# Fitting a helical minibinder to the strands of a lipoprotein

A surface built from β-strands poses a mixed chemical problem. Backbone groups need hydrogen-bond partners, nonpolar side chains favor cover, and charged groups are costly to take out of water. The site on this lipoprotein target combined all three, and a 70-residue minibinder had to accommodate them from its helices.

Target sequence: MKKFCLLLLAFSVNTFANTDKWNGTYHYYSSEELPGGNVVTIEFILTLTPKKCEYSIAGFQVDKSYICKVKEKNNELYFFKVQSGEKLGKVIFKKGKYYLYSDEVLDSKDNLFFKDKQ

Starting binder: SEQERLMREVMAQKREQQKAEGKLEEFDRLFPTVKELFEKEVAEKGKLSKKELGKIFHKHYTQTVRAANQ

All structures and binding outcomes here were computed, and none was tested by experiment.

At the start, the binder's helix 1 met the target around G37, N38, V39 and F60, while helix 3 lay against the target's Y29, S31, T41 and E43. Each mutant was made from the template, meaning the best design up to that point, and compared with it. Swaps always refer to binder residues.

## Helix 3 and the margins of the site

Variant H58→Y behaved as an improved binder in the prediction. The histidine, on helix 3, had rested against the target's Y29, T41 and E43. Tyrosine kept those partners and also reached the target's G59, while the binder's T62 gained a hydrogen bond to target Y29. The larger ring probably covered this surface more fully. The mutant became the template.

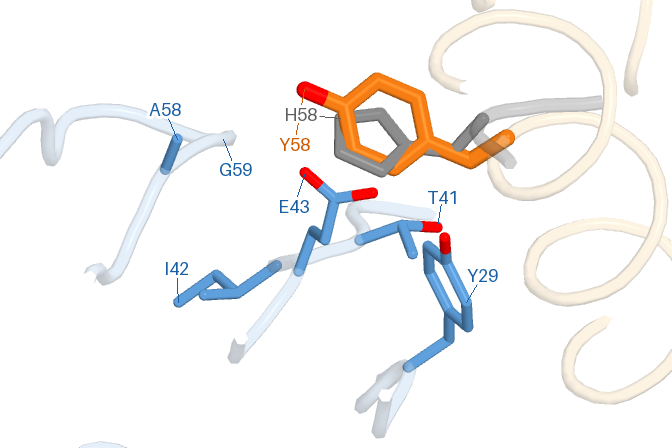
H58→Y near target Y29, T41, E43 and G59, with the old side chain gray, the new one orange and target residues blue. Here and below, any dashes link polar atoms that lie close in one sampled model; some don't hold up in repeat predictions, and the text doesn't count them.

Set against the template, A20→I was predicted to bind far less well. The helix 1 alanine had made no lasting contact with the target, yet with isoleucine no reliable complex emerged. A bulky, β-branched side chain may have disturbed the binder's own packing.

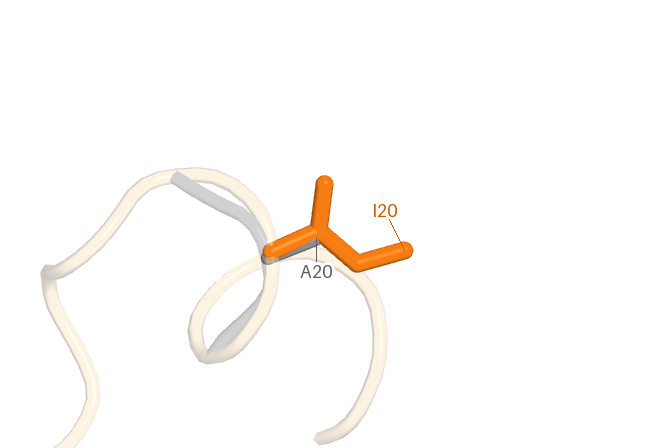
A20→I laid onto the template's pose, with no target residue close enough to draw.

For K45→E, the short answer was likely worse binding. Neither residue at this helix 2 position touched the target consistently, but the hydrogen bond from binder T62 to target Y29 disappeared. Any effect of the charge reversal was presumably indirect.

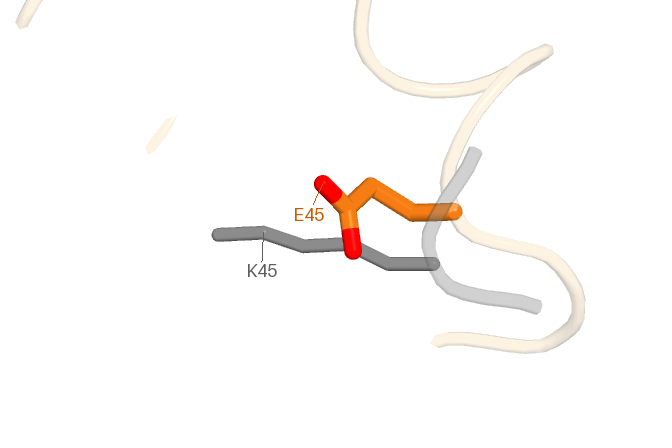
K45→E, with no target residue close enough to draw.

When K51→R was introduced, predicted binding was greatly weakened. This helix 3 lysine had lain against the target's S31 and E32, formed a salt bridge with D107, and hydrogen-bonded to S31 through its backbone. Arginine preserved the charge but could not be placed confidently, suggesting that its broader tip fitted poorly.

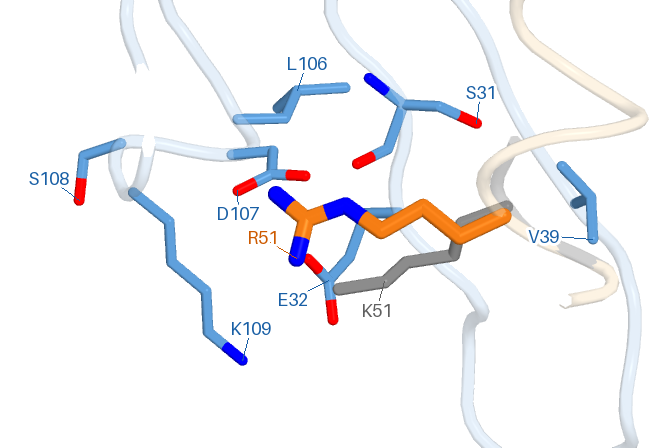
K51→R laid onto the template's pose, near target S31, E32 and D107.

With E21→R/G54→M in place, computed binding was much weaker than the template's. E21, on helix 1, had only grazed the target's G59, and G54, on helix 3, had brushed the target's V39 and T41. Both swaps added bulk and the binding mode became uncertain, but this mutant could not separate their effects.

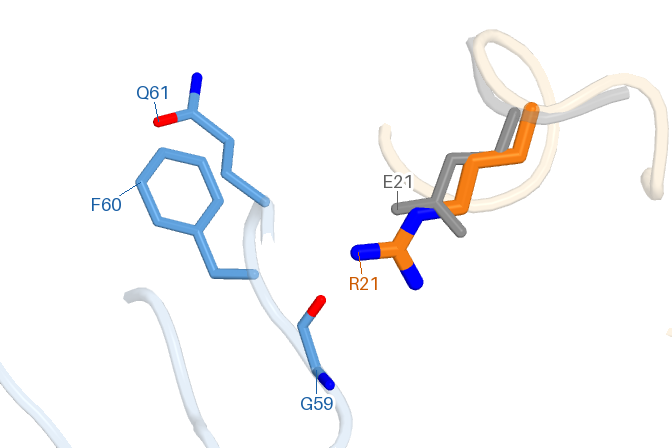
E21→R laid onto the template's pose, near target G59, F60 and Q61.

## Helix 1 and the target's polar groups

As for Q13→N/T62→R, predicted binding got better. On helix 1, glutamine had hydrogen-bonded to the backbone of target G37 and V39; the shorter asparagine bonded instead to N38, which it still lay against. On helix 3, threonine's hydrogen bonds to target Y29 and E43 gave way to a salt bridge with E43, a natural partner for arginine. The binder's K50 also gained contact with target E33. Either swap could have supplied the benefit, and both were carried forward.

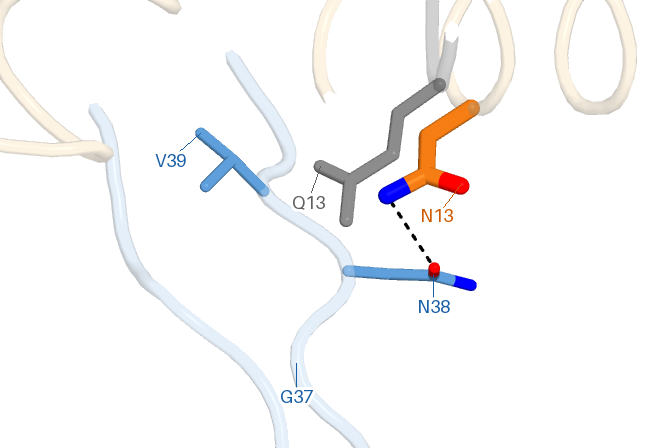
Q13→N near target G37, N38 and V39.

Variant N13→L was modelled as a severely compromised binder, with no dependable pose. Leucine is close to asparagine in size but has no amide to pair with the target's N38, so the position appeared to need polarity.

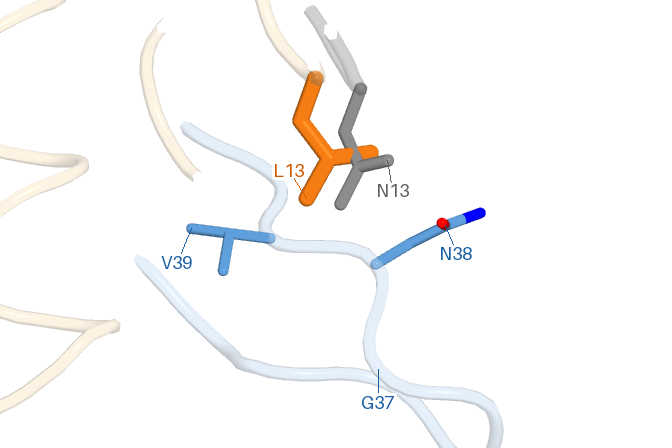
N13→L near target G37, N38 and V39.

Compared with the template, E21→Q proved inferior in predicted binding. Glutamate had skimmed the target's G59 and Q61. Glutamine formed a hydrogen bond to the G59 backbone, and binder K14 gained one to target T41. These additions did not explain the decline, and showed that extra hydrogen bonds need not improve a design.

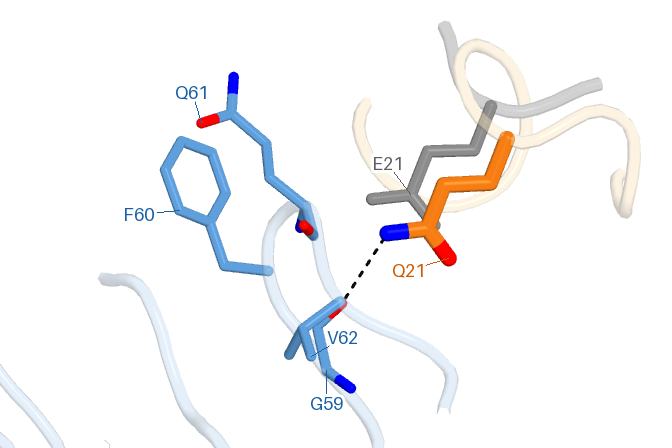
E21→Q near target G59, F60, Q61 and V62.

The verdict on E9→N was likely much worse binding. The helix 1 glutamate had made only glancing contact with target G37, too little to explain why the complex became ill-defined. Asparagine favors helices less than glutamate does, so it may have loosened the helix.

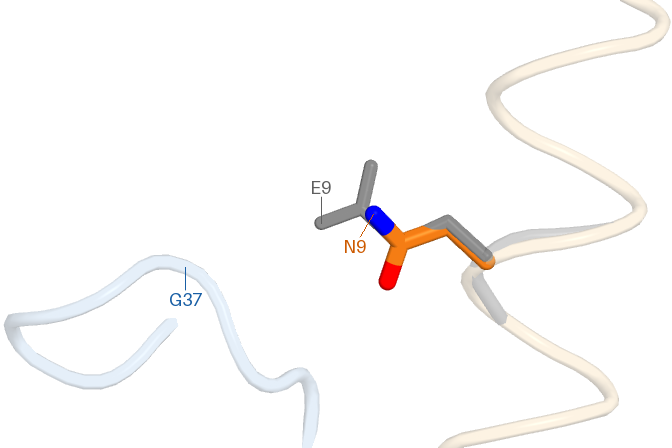
E9→N laid onto the template's pose, near target G37.

## Around the target's V39, T41 and G59

Introducing G54→L sharply weakened predicted binding and left no credible pose. Glycine had faced the target's V39 and T41 with no side chain to accommodate. Together with the earlier methionine mutant, this suggested that helix 3 passed too close to the strand to admit a large residue here.

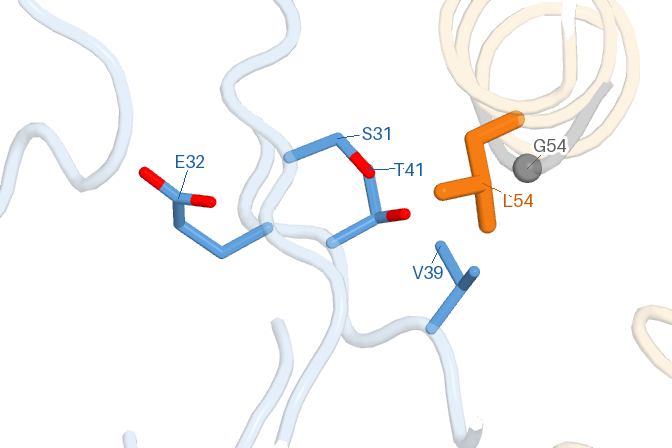
G54→L laid onto the template's pose, near target S31, E32, V39 and T41.

With N13→V/K51→R, expected binding fell far below the template's, and the docking was unresolved. Valine removed the amide that bonded to target N38, while arginine replaced the lysine beside target E32 and D107. K51→R had already been damaging alone in an earlier template, so valine's share remained unknown.

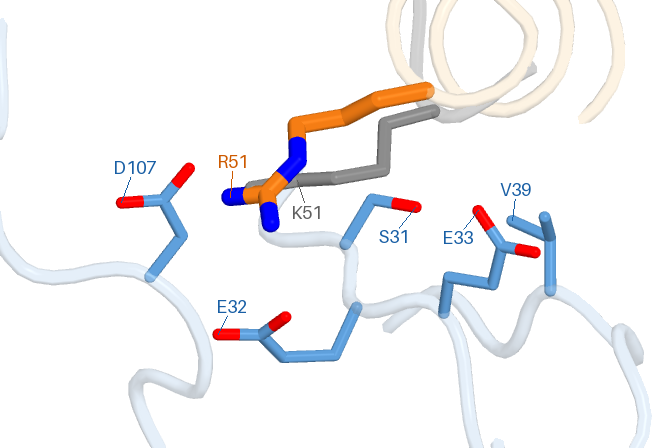
K51→R laid onto the template's pose, near target S31, E32, E33 and D107.

In the case of E21→V/Y58→D, computed binding got much worse, again without a trustworthy complex. Valine replaced a marginal contact with target G59 and Q61. Aspartate removed the ring covering target Y29, T41 and G59 and put negative charge near target E43. That seemed the likelier cause, although neither swap was tested alone.

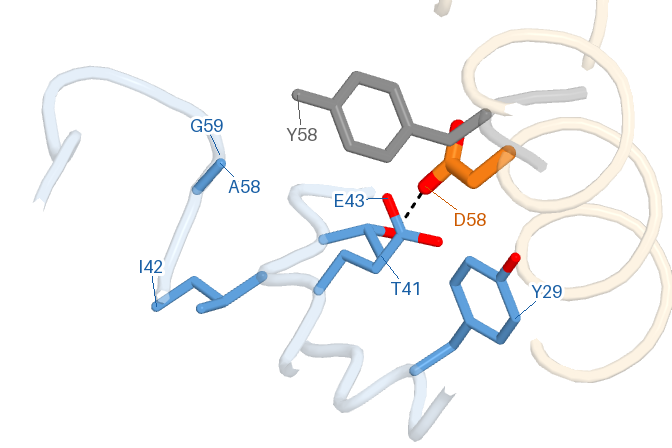
Y58→D near target Y29, T41, E43 and G59.

Variant E21→A emerged as a better predicted binder. Alanine gave up glutamate's faint contacts with target G59 and Q61. Elsewhere, the binder's N13 and K14 gained hydrogen bonds to the backbone of target V39, and K14 also bonded to target T41. A small, helix-favoring residue may have let helix 1 settle against the strand, which the longer glutamine had presumably done less well. This mutant became the template.

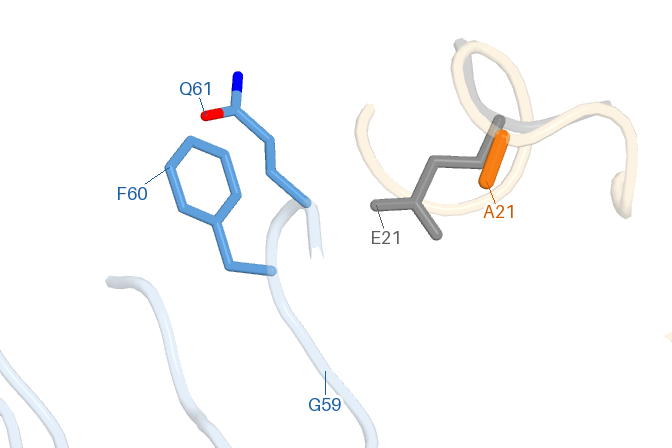
E21→A near target G59, F60 and Q61.

Against the new template, N13→R was far inferior in computed binding and found no settled pose. Asparagine had by now engaged both the target's N38 and its V39 backbone. Arginine can donate hydrogen bonds too, but was probably too long for this spot.

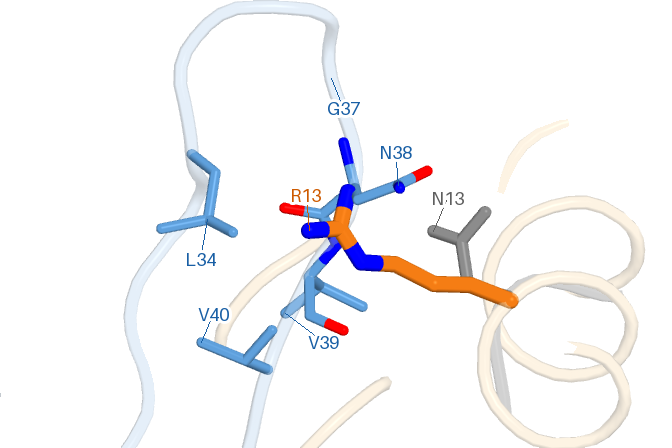
N13→R laid onto the template's pose, near target G37, N38 and V39.

## The aromatic and charged contacts

For Y58→F/R62→S, the forecast was much worse binding. Phenylalanine kept most of the ring's packing but, lacking a hydroxyl, lost tyrosine's hydrogen bonds to the backbone of target A58 and G59, along with its contact with A58. Serine reduced the salt bridge with target E43 to a hydrogen bond. The bond from binder N13 to target V39 also vanished. The loss could not be assigned to either swap.

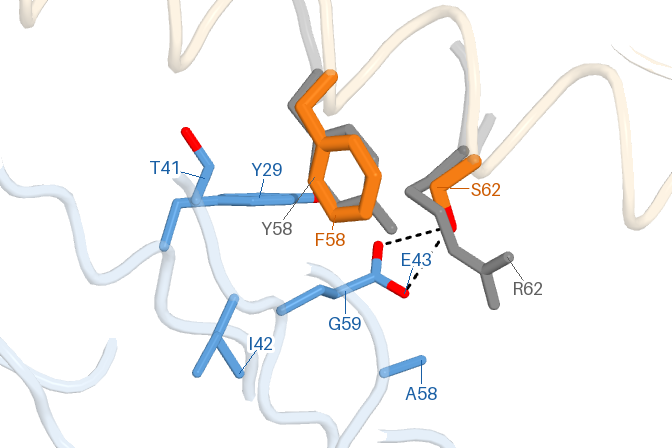
Y58→F/R62→S near target Y29, T41, E43, A58 and G59.

When K55→Y entered the template, modelled binding was weakened severely. On helix 3, lysine had lain along the target's Y29 and S31 and paired its charge with D107. Tyrosine retained only the Y29 contact, and binder Y58 lost touch with target E43. An aromatic ring apparently could not replace a flexible chain with a positive tip.

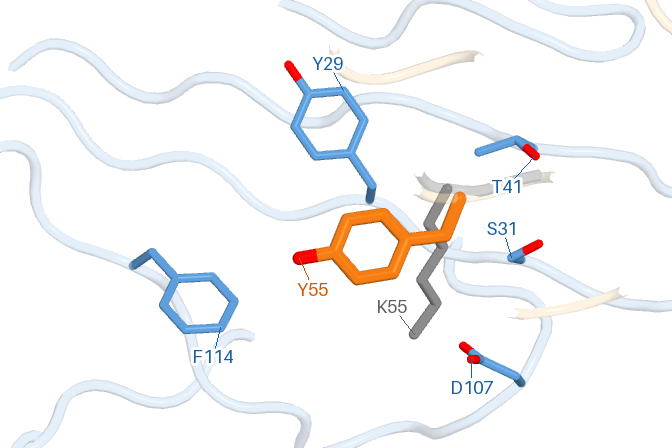
K55→Y near target Y29, S31 and D107.

With Q17→L in place, predicted binding was far weaker and the binder's position uncertain. This helix 1 glutamine had both leaned on target F60 and hydrogen-bonded to the V39 backbone. Leucine might suit the ring, but would leave the backbone group without this partner.

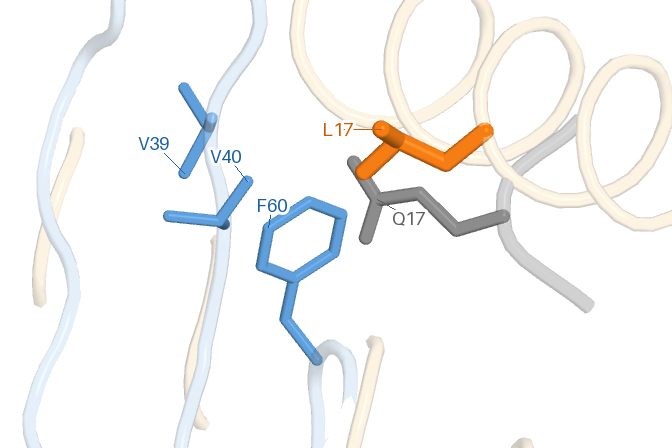
Q17→L near target V39, V40 and F60.

Turning to K23→R/K50→E, expected binding got much worse, and no convincing complex remained. K23, on helix 2, had formed a salt bridge with target D63. K50, on helix 3, had paired with target E33, bonded to the G37 backbone and rested on V39. Placing glutamate beside E33 was the more obvious liability, though the conservative arginine swap could not be cleared.

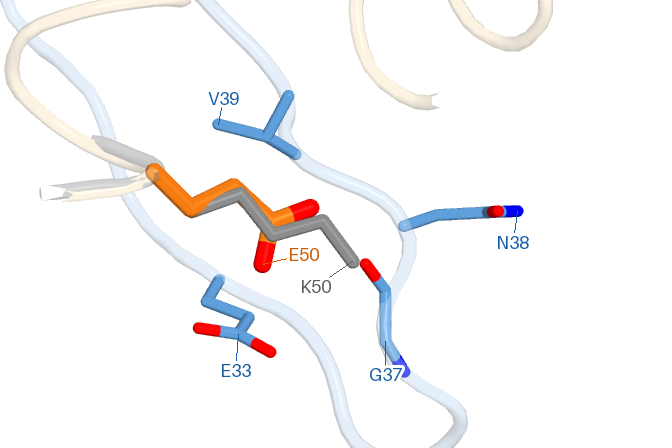
K50→E laid onto the template's pose, near target E33, G37, N38 and V39.

Variant K59→M behaved, by prediction, much like the template. Methionine lay against target Y29 as the helix 3 lysine had, suggesting that the chain mattered more than the charge. Binder Y58 lost its contact with target E43 and its bonds to the backbone of target A58 and G59 without evident cost, so those bonds may be dispensable. The template was retained.

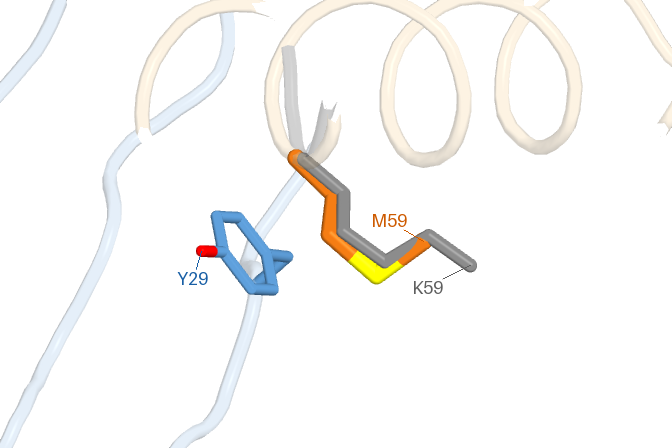
K59→M beside target Y29.

## The assembled interface

The best design carried Q13→N/E21→A/H58→Y/T62→R. It was predicted to bind far better than the starting design, with a confidently modelled interface.

Final binder: SEQERLMREVMANKREQQKAAGKLEEFDRLFPTVKELFEKEVAEKGKLSKKELGKIFYKHYRQTVRAANQ

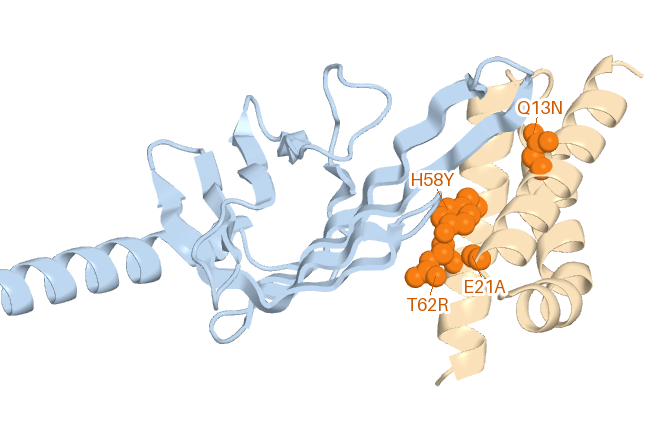
The final complex, with the target pale blue, the binder pale orange and side chains that differ from the start as orange spheres.

## What the target asks of a binder

Along the target's N38, V39 and T41, the predictions favored hydrogen-bonding side chains on helix 1: a compact amide at binder position 13 and glutamine at 17, with K14 contributing alongside. Over the target's Y29, T41 and G59, they favored tyrosine at binder position 58.

The target's acidic groups were met by positive residues: binder K23 at D63, K50 at E33, K55 at D107, and R62 and R66 at E43, although most of these pairings were not tested singly. Binder position 51 preferred lysine to arginine, whereas 59 accepted methionine.

The predictions also favored small residues where the binder made little contact, with alanine at 20 and 21 and glycine at 54. They argued against adding bulk there, replacing the helix 1 amides with leucine, or bringing negative charge toward the acidic groups. Even peripheral residues such as the binder's E9 and K45 were not free to change.